# Shaping a nanobody against egg-white cystatin

The target is egg-white cystatin from Sauria, a member of a family of cysteine protease inhibitors.

Target sequence, possibly one domain of the protein: EEGEGKLPGFPRPMNPNDPGVRRAARFGVYRYNNSSNDIFLFKESRITKAMVQVVRGLKYMLNVEIGRTVCDKRGHSNLDSCDFQKKKKLCYFEVWTIPWLQRVQVLLALCH

Starting nanobody (VHH): EVQLVESGGGLVQAGGSLRLSCVASGITISTSLMAWYRQPPGNERDWVATIYRGRTFYADSVKGRFTVSRDNAKNTLYLQMNSLEPEDTATYYCWDNPEDIWGQGTLVTVSS

Here is the predicted structure of the unmutated complex.
């Protein structure tokens, strides 16, 4: 069902402003917030490096700075409207997507 | 201002061929992830084929019979459909992933 793309291509650089890159980073952020003990939500503040690999879908490999926001985890979920506080973390996300099947999986989220 | 317009549908006998076109305006599609879907009468919209940066993926039901391609100079996506079967009867839609927009569709009817 996934088609003929069984053999992986080489990873290629992507513009950090690419809509697919930004969407993948947001999924990494959702994963971080779901596992974090912080009472405030974090949001991507800067994507510093992005690579994509065509596998049986698109695998994104992203270096992302995330920032603590003023939005409480138990409140509203609209991250786009949340202002930043000062605290930042550096993260590496691997996110696998199949956009034409509306599937996404965060393979790795390492933040420090 | 961003539009996708499908054409090339019609009535064709089983075993026949048809080429669908999807002309894009307001965006350049040369590097976009794009896909074809179809909606058989009374059924849900199903994925058919995807193209992204020279890689192609196909649903099992059309593999070997359908070919997706694009002409960057004409900003047009194509679906070549060979060995058509009555089960291929559907309205065919093109989809642009970055903008998440759809065309209005073109009807393909395959008679036995």
């Amino acid at each position: 069902e996934e088609g003929e793309g069984k053999l992986p291509g080489f990873p290629r650089p992507m513009n950090p402003n690419d809509p697919g890159v930004r969407r993948a980073a947001r999924f990494g952020v959702y994963r971080y917030n779901n596992s974090s003990n912080d009472i405030f939500l974090f949001k991507e503040s800067r994507i510093t490096k992005a690579m994509v690999q065509v596998v049986r879908g698109l695998k994104y490999m992203l270096n992302v700075e995330i920032g603590r926001t003023v939005c409480d985890k138990r409140g509203h979920s609209n991250l786009d409207s949340c202002d930043f506080q000062k605290k930042k973390k550096l993260c590496y996300f691997e996110v696998w997507t199949i956009p034409w099947l509306q599937r996404v999986q965060v393979l790795l989220a390492l933040c420090h | 201002e961003v539009q996708l317009v499908e054409s090339g549908g019609g009535l064709v006998q089983a075993g026949g061929s048809l080429r669908l076109s999807c002309v894009a305006s307001g965006i350049t599609i040369s590097t976009s992830l794009m896909a074809w879907y179809r909606q058989p009468p009374g059924n849900e919209r199903d994925w058919v084929a995807t193209i992204y940066r020279g890689r192609t993926f196909y649903a099992d039901s059309v593999k070997g019979r359908f070919t997706v391609s694009r002409d960057n100079a004409k900003n047009t996506l194509y679906l070549q459909m060979n060995s058509l079967e009555p089960e291929d009867t559907a309205t065919y839609y093109c989809w642009d992933n970055p903008e998440d927009i759809w065309g209005q569709g073109t009807l393909v009817t395959v008679s036995s």

The target site combines an N-terminal loop, running from acidic E1 past R12, with a hydrophobic patch of V54, L58, P99, W100 and L101. A helix contributes P19 and R23. Numbering is sequential along each chain and follows no antibody scheme. All structures and binding effects here are computed, not measured.

At the start, binder L33, W47, T50, F57 and W95 surround target W100, while binder Y52 lies against target V54 and L58. Each variant makes replacements in the template, the best binder so far.

## CDR2 and the target's N-terminal loop

What follows from G to E at position 54 and R to Y at position 55?

Prediction: The variant scores far above the starting design and becomes the template. Where glycine had no steady partner, E54 forms a salt bridge with target R12. Y55 gives up arginine's hydrogen bond to the target L7 backbone but packs against L7 and G9, as well as V54. Binder N97 also gains contacts with target R23 and P99. Charge pairing and ring packing may both help.

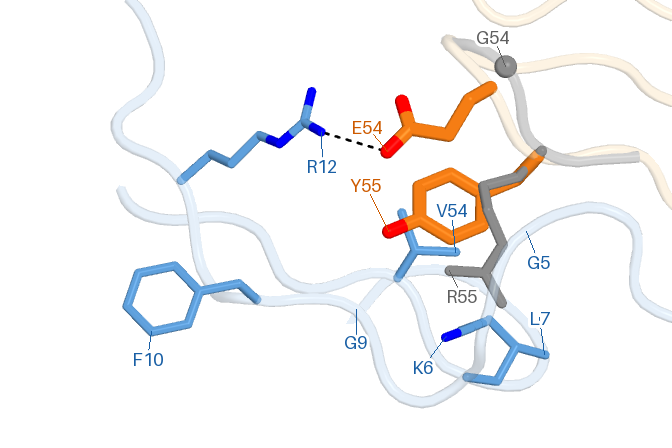
G to E at position 54 and R to Y at position 55, with old side chains gray, new ones orange, and target residues including L7, R12 and V54 blue. Throughout, dashed lines are the polar contacts of just the one model drawn; the description keeps to bonds found in a majority of the models.

How about E to F at position 54 with T to N at position 56?

Prediction: This variant scores below the template. F54 only grazes target G3 and R12, while N56 rests more fully on target E4 than threonine did. The added packing apparently fails to repay the lost salt bridge.

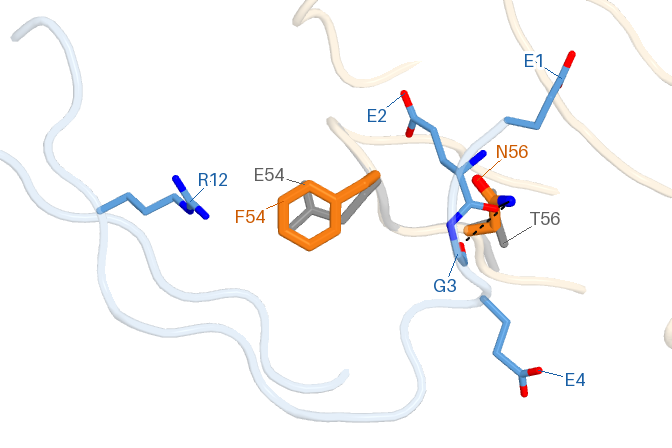
E to F at position 54 and T to N at position 56, with target E4 and R12.

## The hydrophobic patch and its rim

What comes of T to Y at position 50, Y to E at position 55 and N to Y at position 97?

Prediction: Binding is far less likely, by the model, and no reliable complex emerges. In the template, T50 meets target W100, Y55 covers target L7, G9 and V54, and N97 touches target R23 and P99. Crowding W100 or placing charge on a nonpolar surface could be responsible.

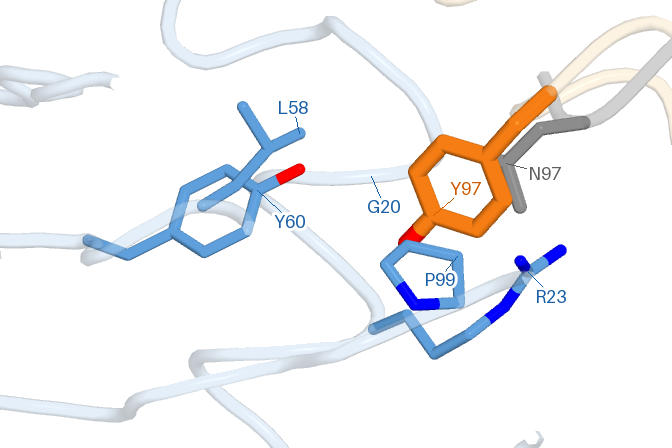
N to Y at position 97, with target R23 and P99.

And L to F at position 33, T to D at position 50 and Y to D at position 55?

Prediction: The variant scores far below the template, with its placement uncertain. The original residues all touch hydrophobic target side chains, including W100 and V54. Burying aspartates there is probably costly, and phenylalanine may not fit leucine's space.

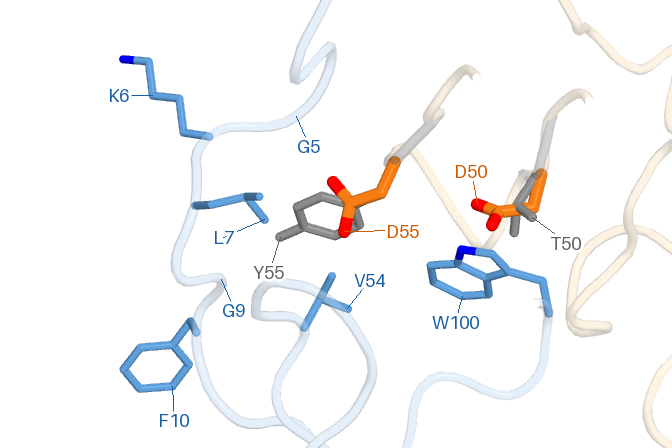
T to D at position 50 and Y to D at position 55, overlaid on the template's pose with target V54 and W100.

How do E to Y at position 54 and F to E at position 57 fare?

Prediction: They score far below the template. The new contacts cannot be trusted, but the replacements remove both the charge paired with target R12 and a ring against target W100. Either loss could matter.

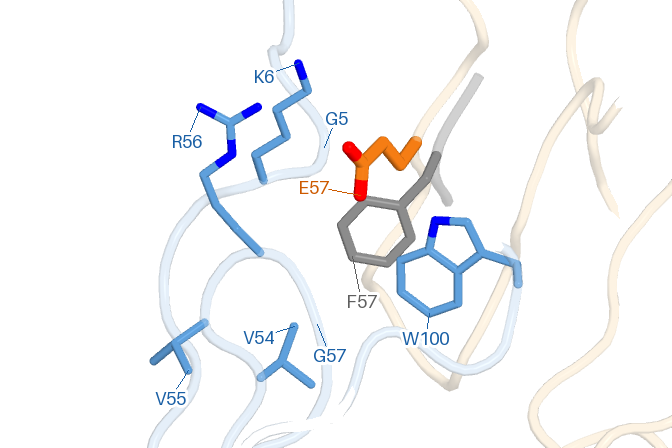
F to E at position 57, with target V54, R56 and W100.

What happens with E to D at position 54 and Y to D at position 55?

Prediction: This design is less likely to bind, by the model. D54 loses the salt bridge to target R12, perhaps because aspartate is shorter. D55 keeps contact with target V54 but loses L7 and G9, which the broader tyrosine covered.

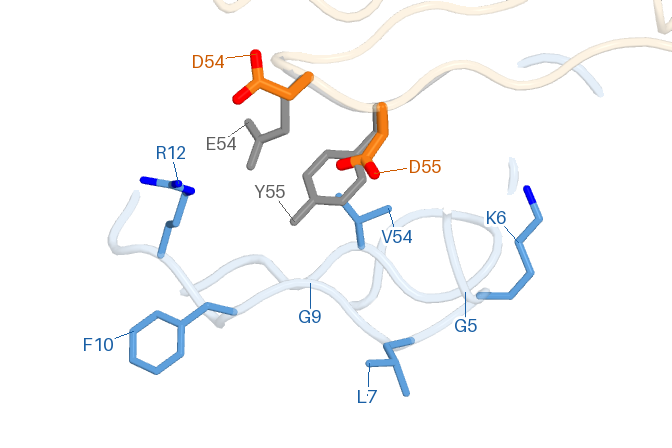
E to D at position 54 and Y to D at position 55, with target L7, R12 and V54.

What of L to S at position 33, Y to L at position 58 and P to T at position 98?

Prediction: The result scores far below the template. Binder L33 packed against target L58, P99 and W100, whereas serine merely brushes W100, probably the main cost. Binder position 58 loses faint contacts with target E1 and E4. T98 keeps a backbone hydrogen bond to target R23 and adds packing against P19.

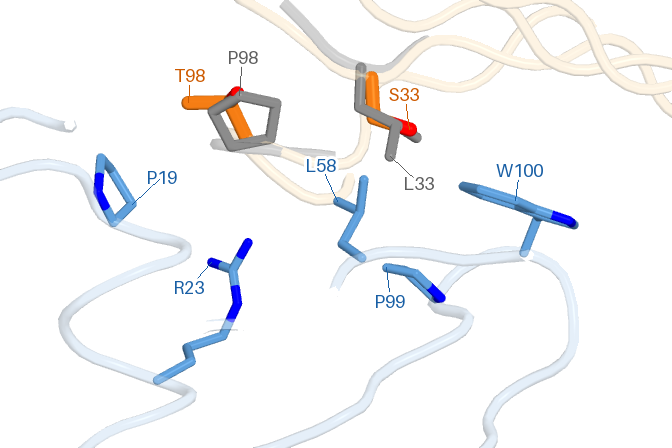
L to S at position 33 and P to T at position 98, with target P19, L58 and W100.

Where do L to V at position 33 and E to W at position 54 lead?

Prediction: By the model, binding becomes far less likely. V33 retains target W100 but loses L58 and P99, and W54 finds no lasting partner in place of target R12. Valine is still hydrophobic, so reach may matter too, although the lost salt bridge confounds the comparison.

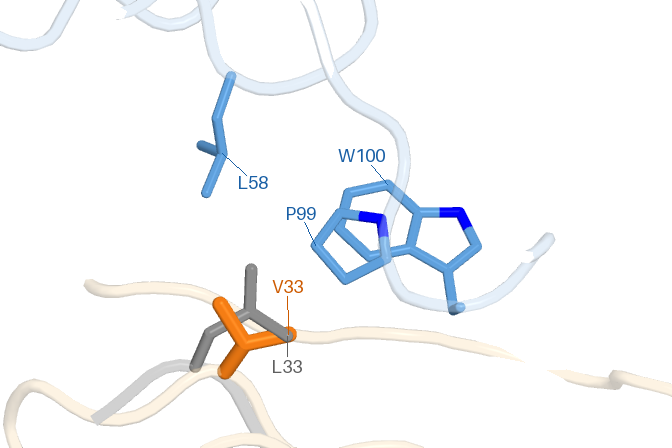
L to V at position 33, with target L58, P99 and W100.

What about T to N at position 50 and Y to I at position 58?

Prediction: The pair scores far below the template and yields no dependable arrangement. Binder Y58 only skimmed target E1 and E4, so suspicion falls more on placing a polar amide where T50 met target W100.

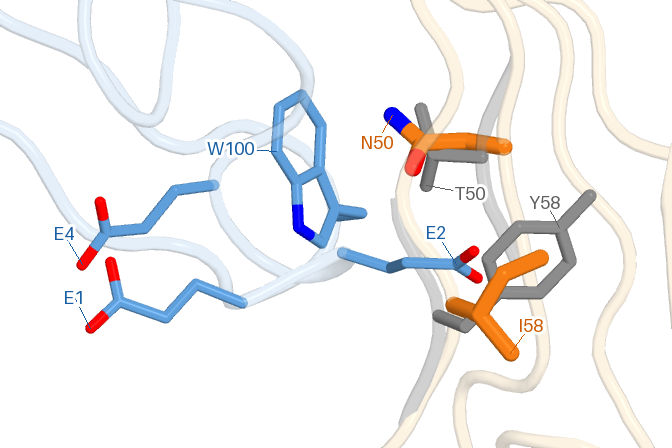
T to N at position 50 and Y to I at position 58, with target E1, E4 and W100.

How does the design respond to L to A at position 33 and Y to L at position 52?

Prediction: It is far less likely to bind, by the model, and its docking is unresolved. Binder L33 and Y52 jointly covered target V54, L58, P99 and W100. Smaller side chains plausibly leave gaps over this patch.

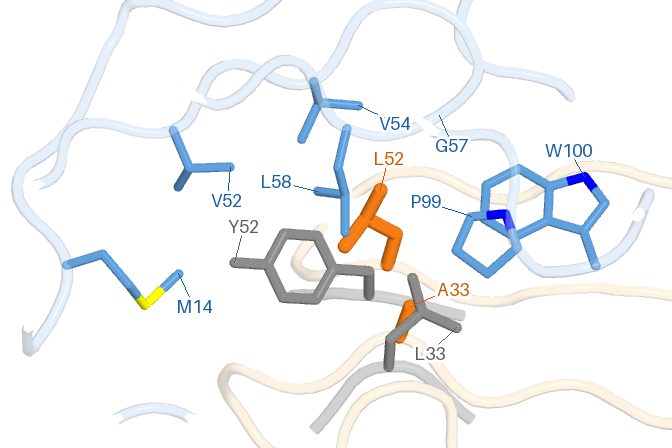
L to A at position 33 and Y to L at position 52, with target V54, L58 and W100.

## Target R12 and the helix

What results from R to E at position 53, Y to F at position 58 and P to N at position 98?

Prediction: The variant scores above the template and takes its place, carrying all three replacements forward. Binder R53 held a positive charge against target R12, where E53 now forms a salt bridge. F58, like the tyrosine, hardly touches the target's N-terminus. N98 trades a backbone hydrogen bond to target R23 for packing against P19. Turning repulsion into attraction is the likeliest benefit, though it is not tested alone.

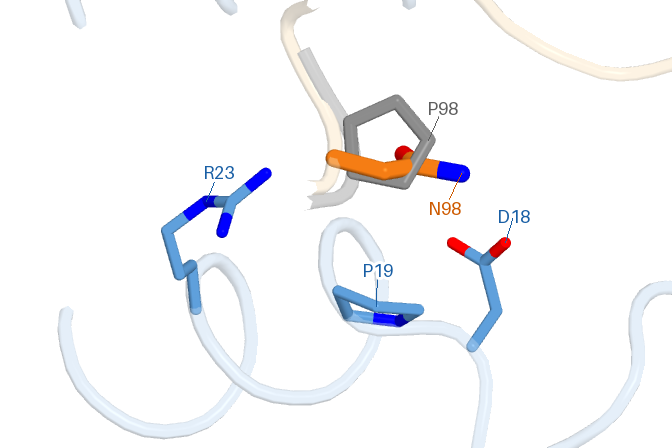
P to N at position 98, with target D18, P19 and R23.

What do T to F at position 50, E to D at position 53 and N to G at position 98 do?

Prediction: They score far below the new template, leaving no credible pose. Phenylalanine may crowd target W100, aspartate may fall short of target R12, and glycine has no side chain to lay against target P19.

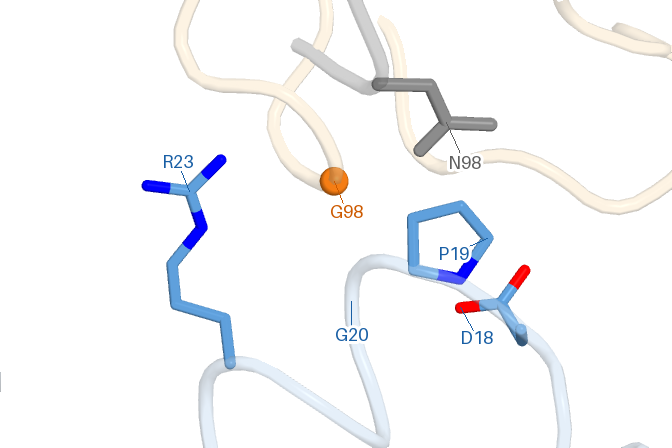
N to G at position 98, with target P19 and R23.

## Around target W100

How about T to R at position 50, F to L at position 58 and N to G at position 98?

Prediction: The model makes binding far less likely and cannot place the binder with confidence. A long, charged arginine seems ill suited to threonine's spot against target W100. Changes to the contacts with target P19 and the N-terminus may contribute.

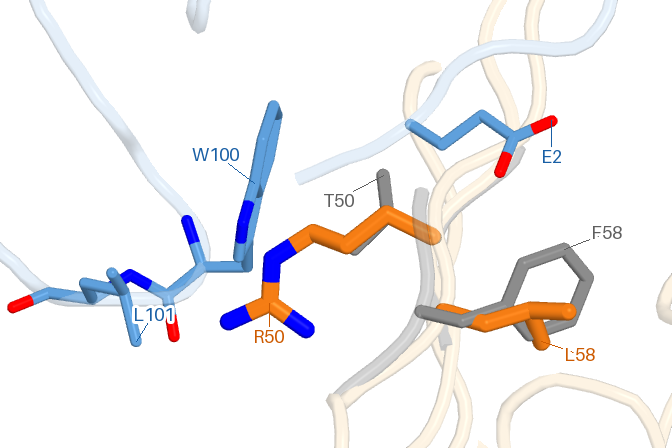
T to R at position 50 and F to L at position 58, overlaid on the template's pose with target E2, W100 and L101.

What follows from F to Y at both positions 57 and 58?

Prediction: This variant scores below the template. Y57 stays against target W100 and adds a hydrogen bond to the target V55 backbone, while Y58 remains marginal. Binder Y55 loses its packing against target G5, but the contacts do not clearly explain the decline.

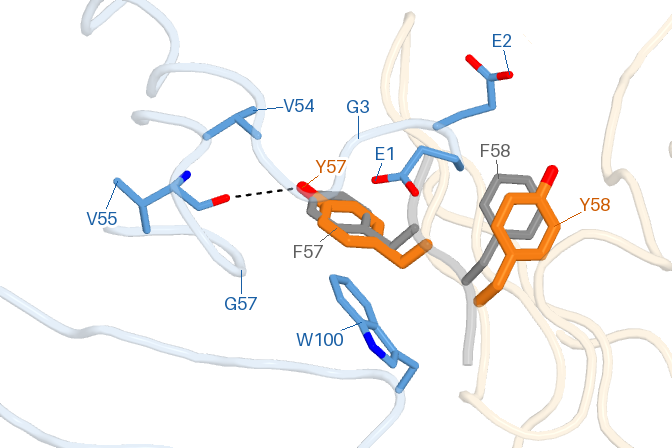
F to Y at positions 57 and 58, with target E1, V55 and W100.

And Y to G at position 52 with F to R at position 57?

Prediction: The design scores far below the template, with no trustworthy geometry. It loses aromatic rings that lay against target V54, L58 and W100, and neither glycine nor charged arginine is likely to restore that packing.

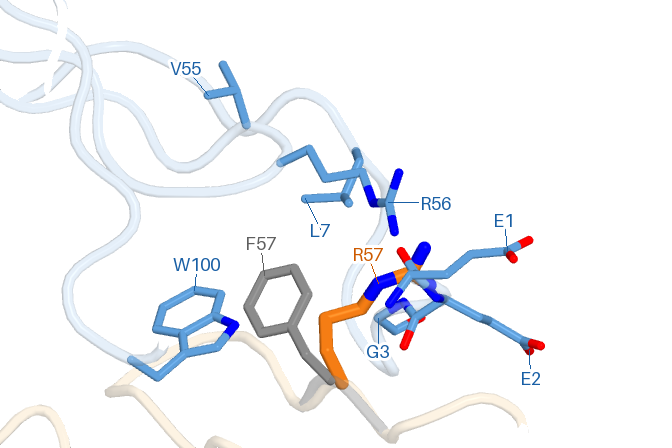
F to R at position 57, overlaid on the template's pose with target V55, R56 and W100.

What comes of L to E at position 33 and F to V at position 57?

Prediction: Binding is far less likely, by the model, and the pose is uncertain. Glutamate brings charge where leucine met target L58 and W100, and valine offers W100 less surface than phenylalanine. Both could disrupt the hydrophobic contact.

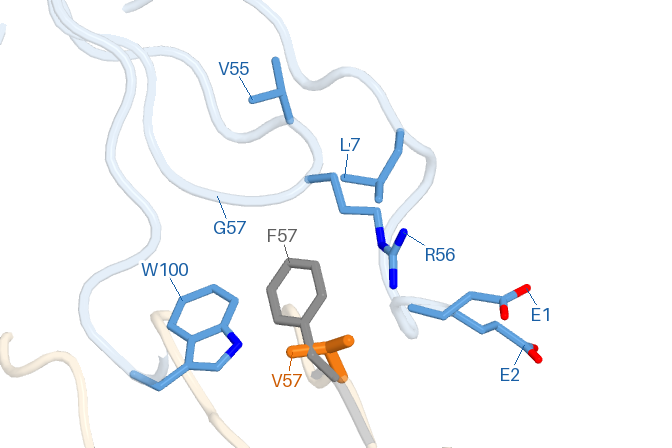
F to V at position 57, overlaid on the template's pose with target V55 and W100.

How do L to S at position 33, F to G at position 57 and N to Y at position 98 fare?

Prediction: Together they score far below the template. Shrinking binder residues 33 and 57 presumably strips packing from target W100. Without a reliable complex, tyrosine's effect near target P19 is unknown.

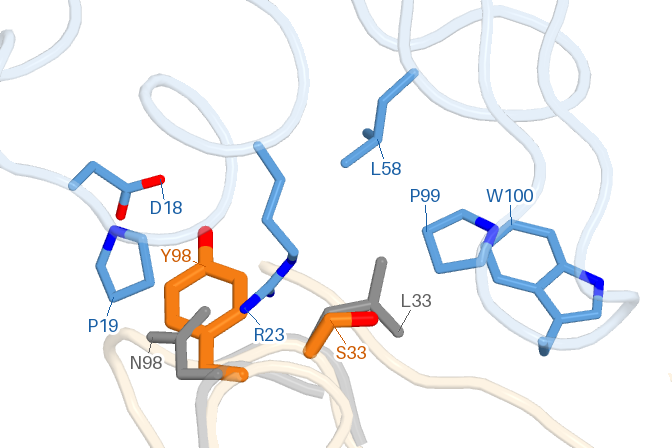
L to S at position 33 and N to Y at position 98, overlaid on the template's pose with target P19, L58 and W100.

## What this target wants

The best design carries E53, E54, Y55, F58 and N98. It scores far above the start and has a confidently predicted interface.

Its sequence: EVQLVESGGGLVQAGGSLRLSCVASGITISTSLMAWYRQPPGNERDWVATIYEEYTFFADSVKGRFTVSRDNAKNTLYLQMNSLEPEDTATYYCWDNNEDIWGQGTLVTVSS

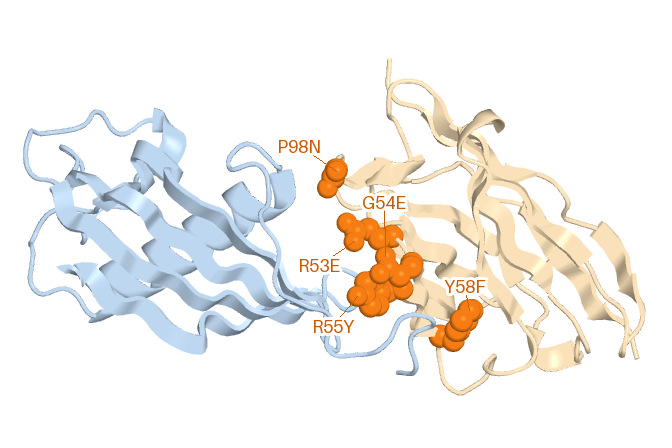
The whole final complex, with the target pale blue, the binder pale orange and side chains that differ from the start as orange spheres.

The predictions favor a close hydrophobic fit around target W100: binder leucine at 33, compact threonine at 50 and phenylalanine at 57, with Y52 over target V54 and L58. Binder W47 and W95 add packing and Y37 hydrogen-bonds to the W100 backbone, though these three are never varied.

Along the target's N-terminal loop, they favor tyrosine at binder position 55 and glutamates at 53 and 54. In the best design, E53 holds the salt bridge to target R12, while E54 makes a backbone hydrogen bond with target G5. Preferences at binder positions 58 and 98 are less clear.

Because the replacements come in groups, individual roles remain inferences. On that basis, the predictions argue against bulk or charge at 50, smaller or charged residues at 33 and 57, loss of the ring at 52, acids at 55, and positive charge facing target R12.